# Recognition of an ArsR family regulator by a nanobody

The target, an ArsR family transcriptional regulator: MPLEFSSSDETPGLERVVGVLDDAACREIIAVLEAPKTVSDIADAADLPLSTTYRKLDRLTEAGLVEETVGVRQGRHTKSRYVATFDRIGICLDEERTFRIDVDQSQAQSLGGWANAIRKL

The starting nanobody (VHH): EVQLLESGGGLVQPGGSLRLSCAASGFTFRYSPMSWVRQAPGKGPEWVSGIRGGNGNTYYADSVKGRFTISRDNSKNTLYLQMNSLRAEDTAVYYCAKIIFLRNSSGAFAYRGQGTLVTVSS

This is the structural model for those sequences.
């Protein structure tokens, strides 16, 4: 489906984000993603079964909190790596008294953060 | 798969204006920090502007402040760059970039499109 068509009419991202934060395995996965990791490395670091790790990573990806990227090759096959896309989540009430959720990276909140990140690219 | 497609480049006289667009797909656009980066012929990449996810705070390189405006439309998954008061030194290929800042300031991932050429010439 093109991005202009949502894959679902599910409720706002709030429920997805809160749901994964309420899940202990999802929180452990987030905690170990200080750097990009393969699924195997995540499972080992979070002390989770591999099948559980795949399912939780799917939920975290659907919530917009992790992303899959090109992995480091091991042996003769390419393995995907996952990266956390945030270090801050904000929840507030808007003017209509509806919960709004923001998912952010602190480095994107200052000119210094942008300058540092781009210089290293 | 992340896809970024820039458009809106062209030939313009000094002092003129152009608006660049970048259509994005394959990721949660509204959470993603986005950027414009340009590369002039024979030079390395130069950062132009950045916009955070969520509330959309904006940041600019000194060379473009006051002339360029970055914006986003999260409902259309589209990033924009309004370029006013264009100068010959703005001539470059402009790339839309998705930025993921790595923890501990060790760097960032950048995904970029194929670019759109802006030529400012009298």

Numbering is sequential along each chain and follows no antibody scheme. Target residues are always identified as such; all others belong to the binder.

The site centres on the target's C-terminal helical region. Target Trp114 is surrounded by Pro33 and Ser35 of CDR1, framework Trp47, Tyr59 of CDR2, and Ile99 and Phe101 of CDR3. CDR3 also covers neighbouring strands, where Lys98 forms a salt bridge with target Glu67, while Arg52 of CDR2 pairs with target Asp104.

All structures are predicted, and each mutation's effect is deduced from the computed interface rather than measured.

## Variant 1

The pair p.Gly50Arg/p.Ile99Tyr gives a predicted loss against the starting design. Originally, Ile99 rests against target Trp114 and Gly50 just grazes it. The variant cannot be placed reliably, so its contacts are unknown. Two larger side chains, one of them charged, may leave too little room for the indole ring.

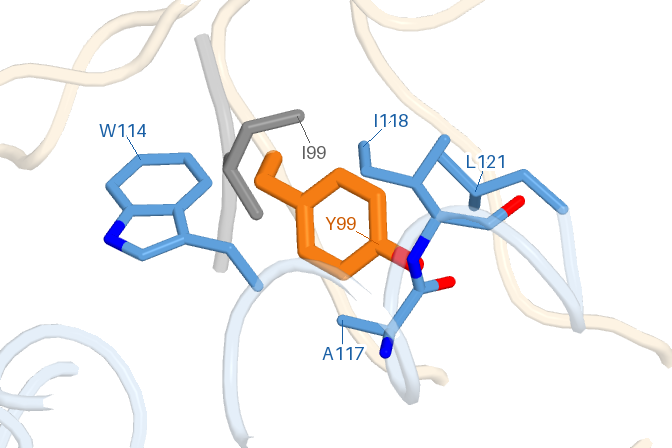
Mutation p.Ile99Tyr, overlaid on the earlier pose near target Trp114 and Ile118, with the old side chain gray, the new one orange and target residues blue. Here and below, any dashes link polar atoms that lie close in one sampled model; the discussion ignores those that don't recur across predictions.

## Variant 2

With p.Ser35Tyr/p.Gly53Ala, predicted binding is reduced. The small Ser35 lies against target Trp114, and Gly53 brushes target Asp104. No dependable complex emerges after the change. A tyrosine could crowd the tryptophan's pocket, or alanine could restrict the CDR2 backbone.

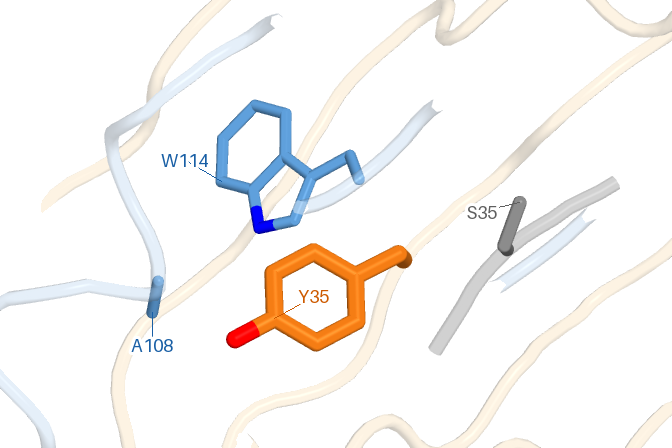
Mutation p.Ser35Tyr beside target Ala108 and Trp114.

## Variant 3

The p.Phe109Tyr/p.Ala110Glu variant is a poorer predicted binder. Phe109 normally contacts target Thr69, and Ala110 meets target Leu121; where their replacements sit is uncertain. Both mutations add polarity to CDR3, and a carboxylate beside a leucine would plausibly lose hydration without gaining a partner.

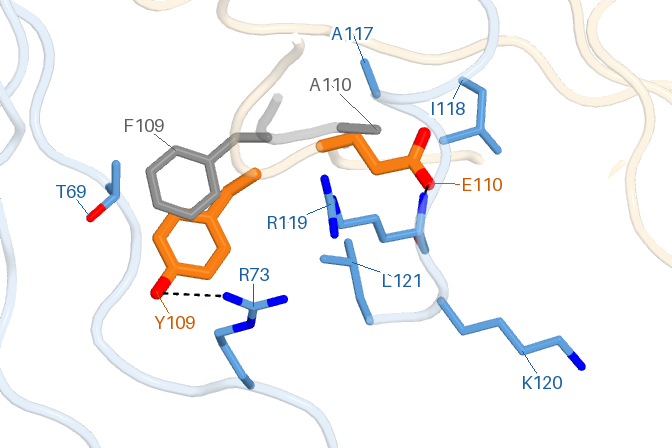
Mutations p.Phe109Tyr/p.Ala110Glu with target Thr69, Lys120 and Leu121.

## Variant 4

A predicted loss follows p.Phe101Leu/p.Leu102Phe. In the starting design, the ring of Phe101 nestles among target Gln107, Ala108, Gly113 and Trp114, while Leu102 touches target Pro36. The exchange preserves composition yet yields no trustworthy binding mode, suggesting that the placement of hydrophobic bulk matters here.

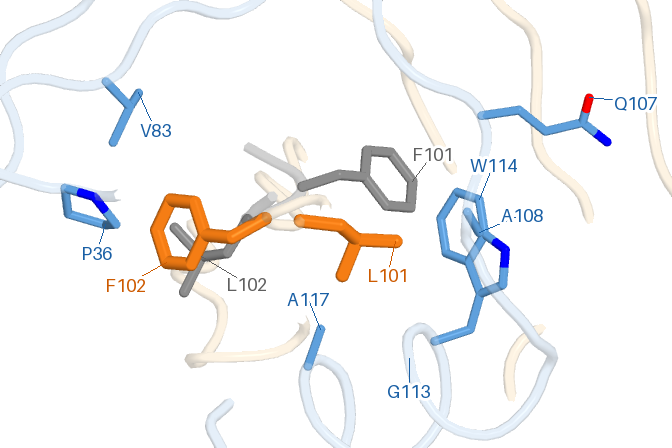
Mutations p.Phe101Leu/p.Leu102Phe among target Pro36, Gln107 and Trp114.

## Variant 5

Introducing p.Leu102Ser/p.Arg103Tyr reduces predicted binding. Leu102 offers a nonpolar surface to target Pro36, and Arg103 lies at the edge of target Glu34 and Asp87. The new arrangement is unresolved. Losing either the hydrophobic contact or a positive charge near these acids could be responsible.

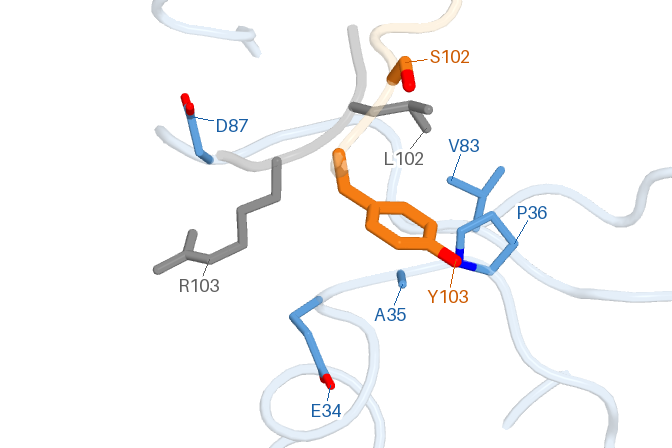
Mutations p.Leu102Ser/p.Arg103Tyr, overlaid on the earlier pose near target Glu34, Pro36 and Asp87.

## Variant 6

The combination p.Ile99Met/p.Arg103Asn makes a poorer predicted binder, with no well-defined docking geometry. Methionine replaces a branched side chain against target Trp114 with a more flexible one, and asparagine removes the charge near target Glu34 and Asp87. Either change might loosen the hold of CDR3.

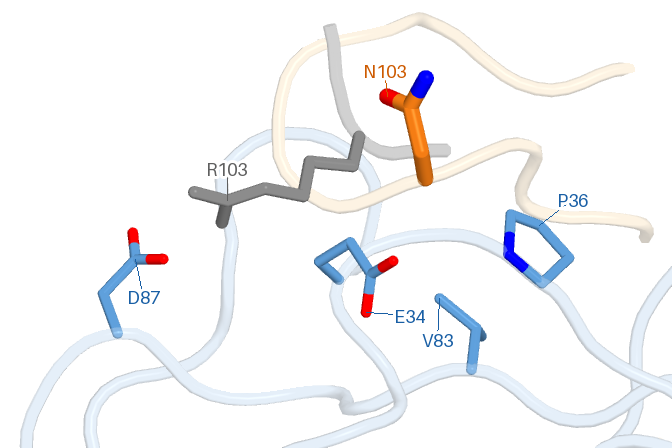
Mutation p.Arg103Asn near target Glu34 and Asp87.

## Variant 7

The pair p.Tyr59Leu/p.Leu102Val brings a predicted gain. Tyr59 contacts target Ala108, Gln109, Leu111 and Trp114 and hydrogen-bonds to the backbone of target Gln109. Leu59 gives up that bond and settles against target Gln109, Ser110 and Leu111, a patch that may suit an aliphatic side chain. Val102 loses the contact with target Pro36 but keeps its backbone hydrogen bond to target Gln107. Neither mutation can be credited alone, and both are carried forward in the best design so far.

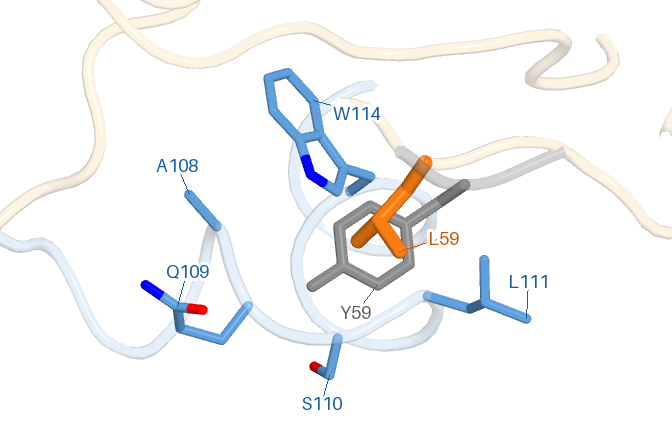
Mutation p.Tyr59Leu against target Gln109, Ser110 and Leu111.

## Variant 8

Adding p.Gly54Gln/p.Asn57Ser improves predicted binding. Neither original CDR2 residue has a persistent contact; afterwards Gln54 only skims target Ile101, and Ser57 remains free. Farther away, Arg103 gains hydrogen bonds to the backbone of target Ile30 and Leu33. The local contacts do not explain the gain, which may reflect a change in how the nanobody sits. Both mutations are kept.

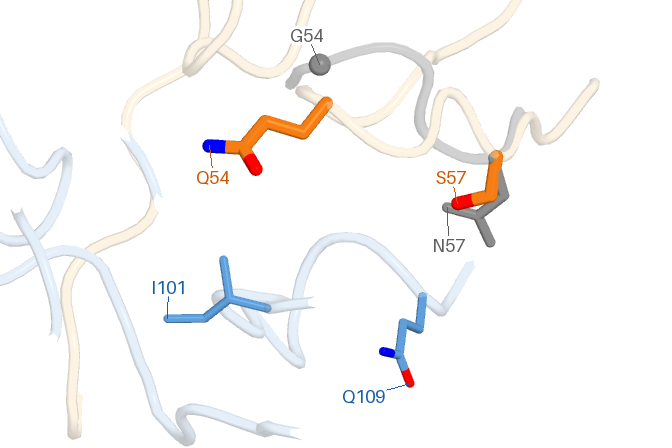
Mutations p.Gly54Gln/p.Asn57Ser with target Ile101 and Gln109.

## Variant 9

With p.Tyr31Leu/p.Gly50Arg, there is a large predicted loss. In the best design so far, Tyr31 of CDR1 lies along target Glu62, Ala63 and Gly64, hydrogen-bonding to the backbone of the first. A leucine side chain cannot make that bond, and Arg50 may again crowd target Trp114. Both explanations are tentative, since the variant finds no convincing orientation.

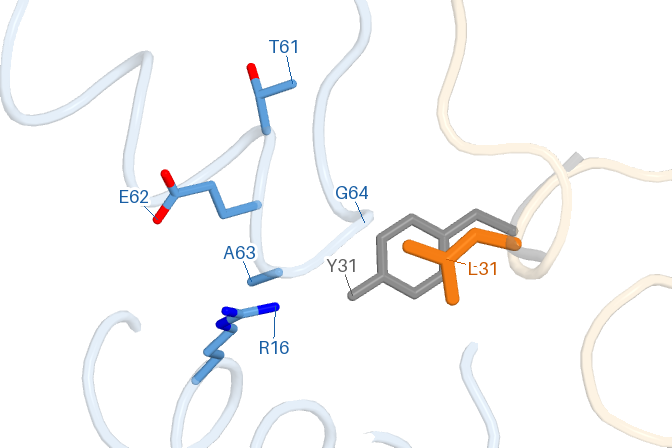
Mutation p.Tyr31Leu, overlaid on the earlier pose near target Glu62, Ala63 and Gly64.

## Variant 10

The p.Gln54Leu/p.Ile100Tyr variant is a poorer predicted binder. Leu54 makes new contacts with target Pro12 and Val103, and Tyr100 keeps the isoleucine's contact with target Glu67 while reaching target Thr69. However, Val102 moves from target Val83 to target Pro36, and Arg103 loses its bonds to target Ile30 and Leu33. The added packing may come at the expense of CDR3's overall fit.

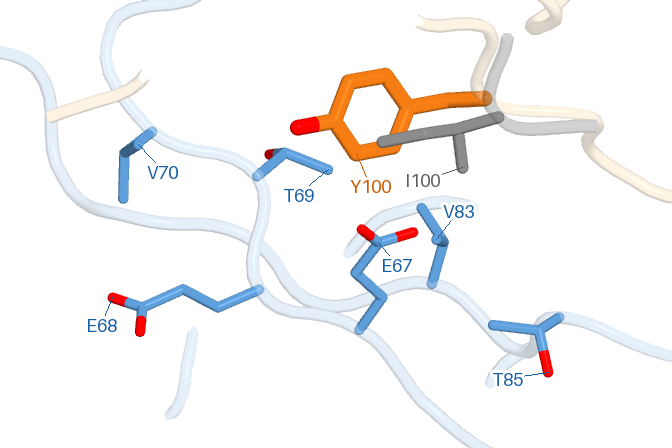
Mutation p.Ile100Tyr beside target Glu67, Thr69 and Val83.

## Variant 11

Introducing p.Phe101Gln/p.Phe109Trp sharply reduces predicted binding and leaves the complex undetermined. Glutamine puts a polar amide where Phe101 meets target Gln107, Ala108 and Trp114, probably sacrificing nonpolar packing. Tryptophan may also be too large for the place Phe109 occupies against target Pro36 and Thr69.

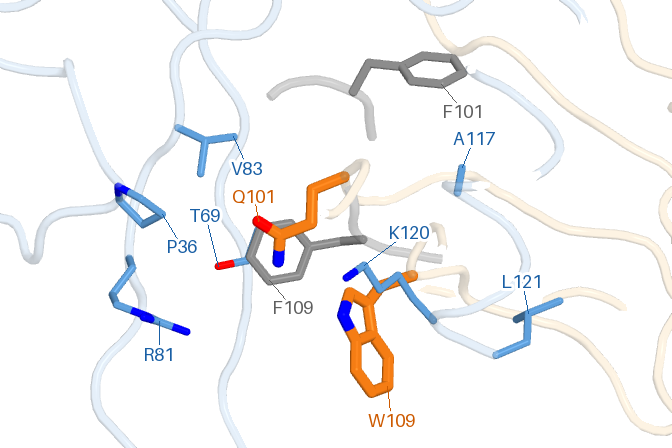
Mutations p.Phe101Gln/p.Phe109Trp, overlaid on the earlier pose near target Pro36, Thr69 and Ala117.

## Variant 12

The pair p.Asn55Glu/p.Leu59Ser produces a predicted loss. Ser59 makes only glancing contacts and seems too short to replace leucine against target Leu111. Asn55 lightly touches target Asp102, whereas Glu55 has no lasting partner and may be repelled by that acid. Arg52 also loses its salt bridge to target Asp104, and Arg103 its bonds to target Ile30 and Leu33.

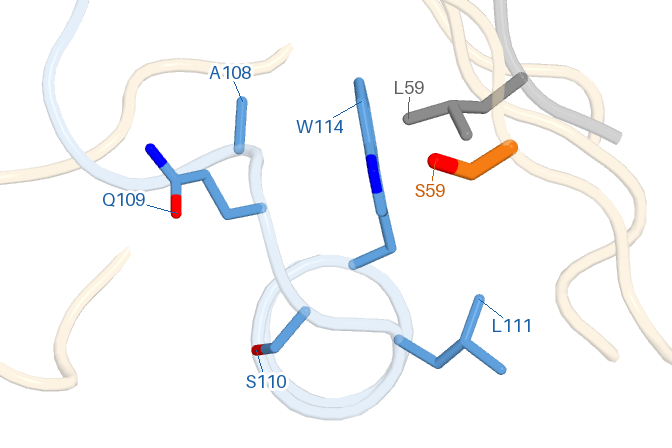
Mutation p.Leu59Ser near target Ala108, Leu111 and Trp114.

## Variant 13

With p.Asn55Val/p.Leu59Phe, predicted binding is reduced. Val55 loses the faint contact with target Asp102. Phe59 reaches target Ala108 and Trp114 but leaves target Ser110, reproducing the original tyrosine's packing. The contacts show no clear defect, although the result fits a preference for leucine over a ring.

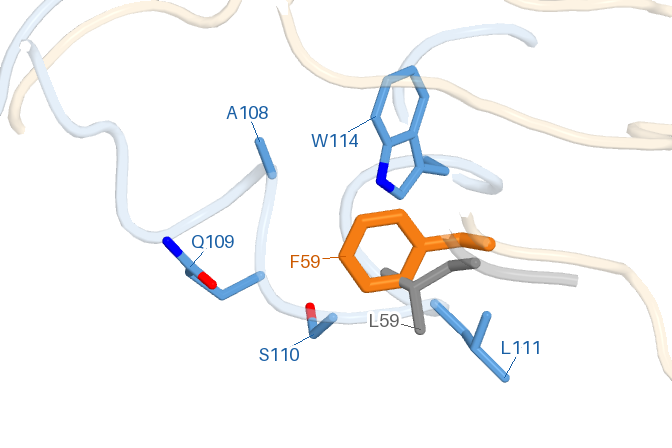
Mutation p.Leu59Phe beside target Ser110, Leu111 and Trp114.

## Variant 14

The p.Arg103Val/p.Ser105Tyr variant is a much poorer predicted binder. In the best design so far, Arg103 lies against target Ala84 and Phe86, pairs its backbone with the former, and bonds to target Ile30 and Leu33. The backbone of Ser105 bonds to target Gln107. No credible placement survives the change. Valine lacks arginine's reach and side-chain donors, and tyrosine may distort the loop.

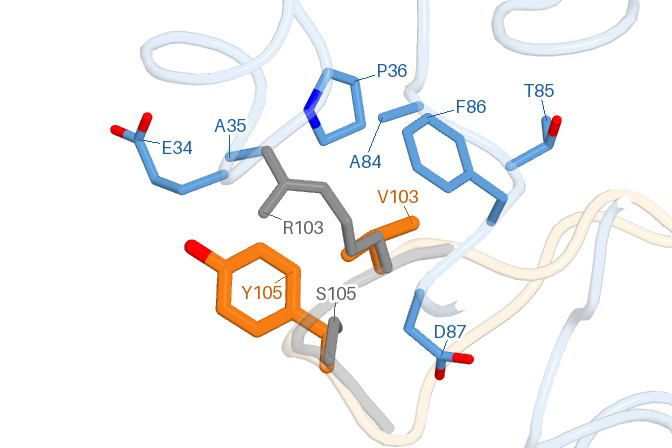
Mutations p.Arg103Val/p.Ser105Tyr with target Ala84, Thr85 and Phe86.

## Variant 15

Combining p.Ile100Asn/p.Arg103Tyr causes a large predicted loss, and the new contacts cannot be assigned. Asparagine offers less nonpolar surface than Ile100 presents to target Glu67. A rigid tyrosine is unlikely to follow the path of Arg103 along target Ala84 and Phe86 or reproduce its hydrogen bonds.

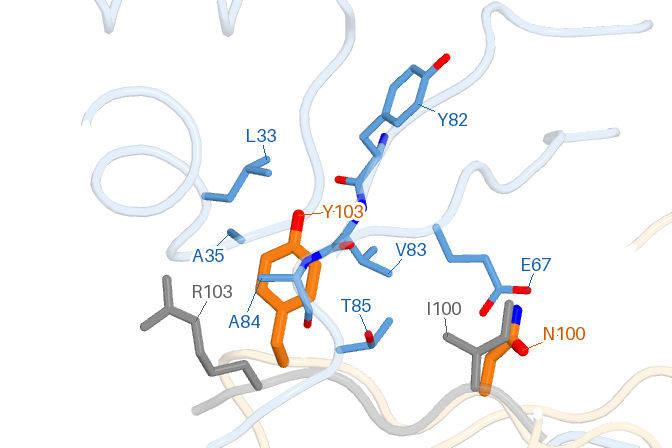
Mutations p.Ile100Asn/p.Arg103Tyr, overlaid on the earlier pose near target Leu33, Glu67 and Ala84.

## Variant 16

After p.Gly50Leu/p.Ile51Met, predicted binding is greatly reduced. Both original residues sit at the fringe of target Trp114, and the variant has no reliable fit. Leucine, like arginine before it, may fill space that Gly50 leaves for the tryptophan, though a contribution from Met51 cannot be excluded.

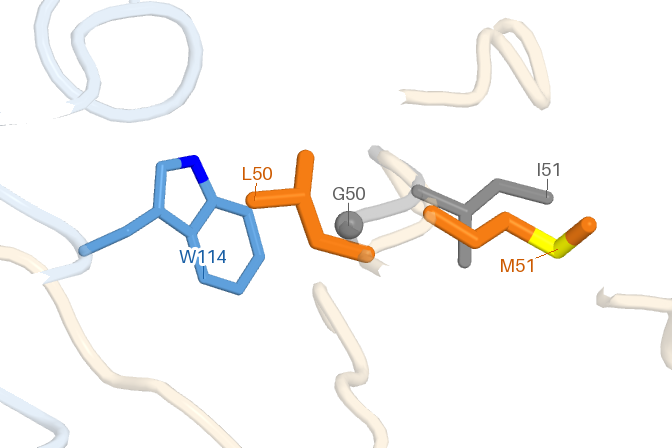
Mutations p.Gly50Leu/p.Ile51Met beside target Trp114.

## Variant 17

The pair p.Leu59Tyr/p.Ser106Asp yields a much poorer predicted binder. The restored tyrosine trades target Ser110 for target Ala108 and Trp114, and bonds to the backbone of target Ala108. In CDR3, Asp106 loses the backbone hydrogen bond that Ser106 makes to target Asn116. Arg103 exchanges its bonds to target Ile30 and Leu33 for a salt bridge with target Asp87. Both the ring and the disturbed loop may contribute.

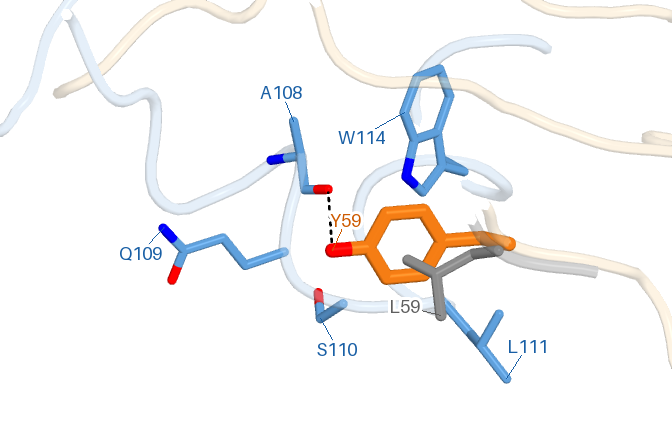
Mutation p.Leu59Tyr against target Ala108, Leu111 and Trp114.

## Variant 18

With p.Ile51Phe/p.Arg52Asn, predicted binding is improved. Phe51, like isoleucine, hardly reaches target Trp114. Asn52 stays against target Ala108 but gives up the arginine's salt bridges to target Asp102 and Asp104 and its bond to the backbone of target Val103.

Elsewhere, Gln54 gains a hydrogen bond to the backbone of target Gly64, and Phe101 meets target Gly113. Arg103 now bonds to the backbone of target Phe86 in place of target Ile30 and Leu33, while Tyr31 loses its bond to target Glu62. A shorter residue at 52 may let the loops settle more favorably, but these mixed changes do not establish a cause. Both mutations are kept.

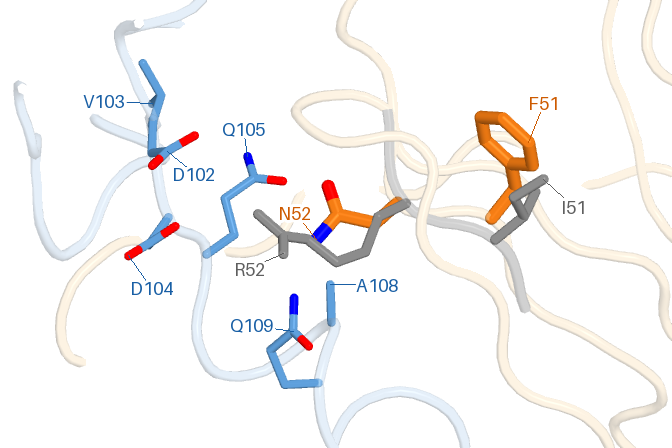
Mutations p.Ile51Phe/p.Arg52Asn near target Asp102, Asp104 and Ala108.

## The resulting design

Variant 18 is the best overall and a far better predicted binder than the starting nanobody, with a confidently modelled interface. It carries p.Ile51Phe/p.Arg52Asn/p.Gly54Gln/p.Asn57Ser/p.Tyr59Leu/p.Leu102Val.

Its sequence: EVQLLESGGGLVQPGGSLRLSCAASGFTFRYSPMSWVRQAPGKGPEWVSGFNGQNGSTLYADSVKGRFTISRDNSKNTLYLQMNSLRAEDTAVYYCAKIIFVRNSSGAFAYRGQGTLVTVSS

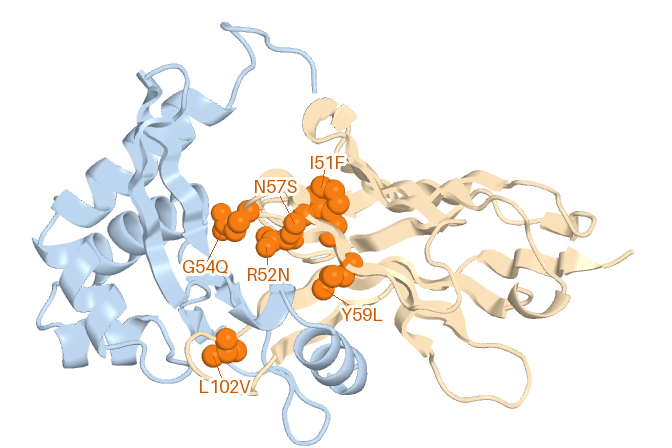
The whole final complex, with the target pale blue, the binder pale orange and side chains that differ from the start as orange spheres.

## What this target wants from a binder

Because the mutations come in pairs, preferences at single positions remain inferences. The predictions favor a largely nonpolar pocket for target Trp114, built from Pro33, Trp47, branched Ile99 and aromatic Phe101, with Ser35 and Gly50 kept small. Beside it, designs with leucine at 59, against target Gln109 to Leu111, fare better than those with serine or an aromatic ring.

Along the target's strands, the favored design keeps cationic Lys98 and hydrophobic Ile100 at target Glu67, compact Val102 at target Val83, and Phe109 at target Thr69. Arg103 supplies length and hydrogen-bond donors; its partners vary, but every variant replacing it shows a predicted loss. Backbone bonds from Val102, Ser105 and Ser106 tie CDR3 to target Gln107 and Asn116. At the rim, the predictions favor Tyr31 and neutral polar residues at 52 and 54.

They disfavor bulk at 35 and 50, replacing the phenylalanine at 101 or 109, and introducing acids at 55, 106 or 110. Extra contacts are not worth pursuing for their own sake: added packing can accompany a predicted loss, and lost salt bridges a predicted gain.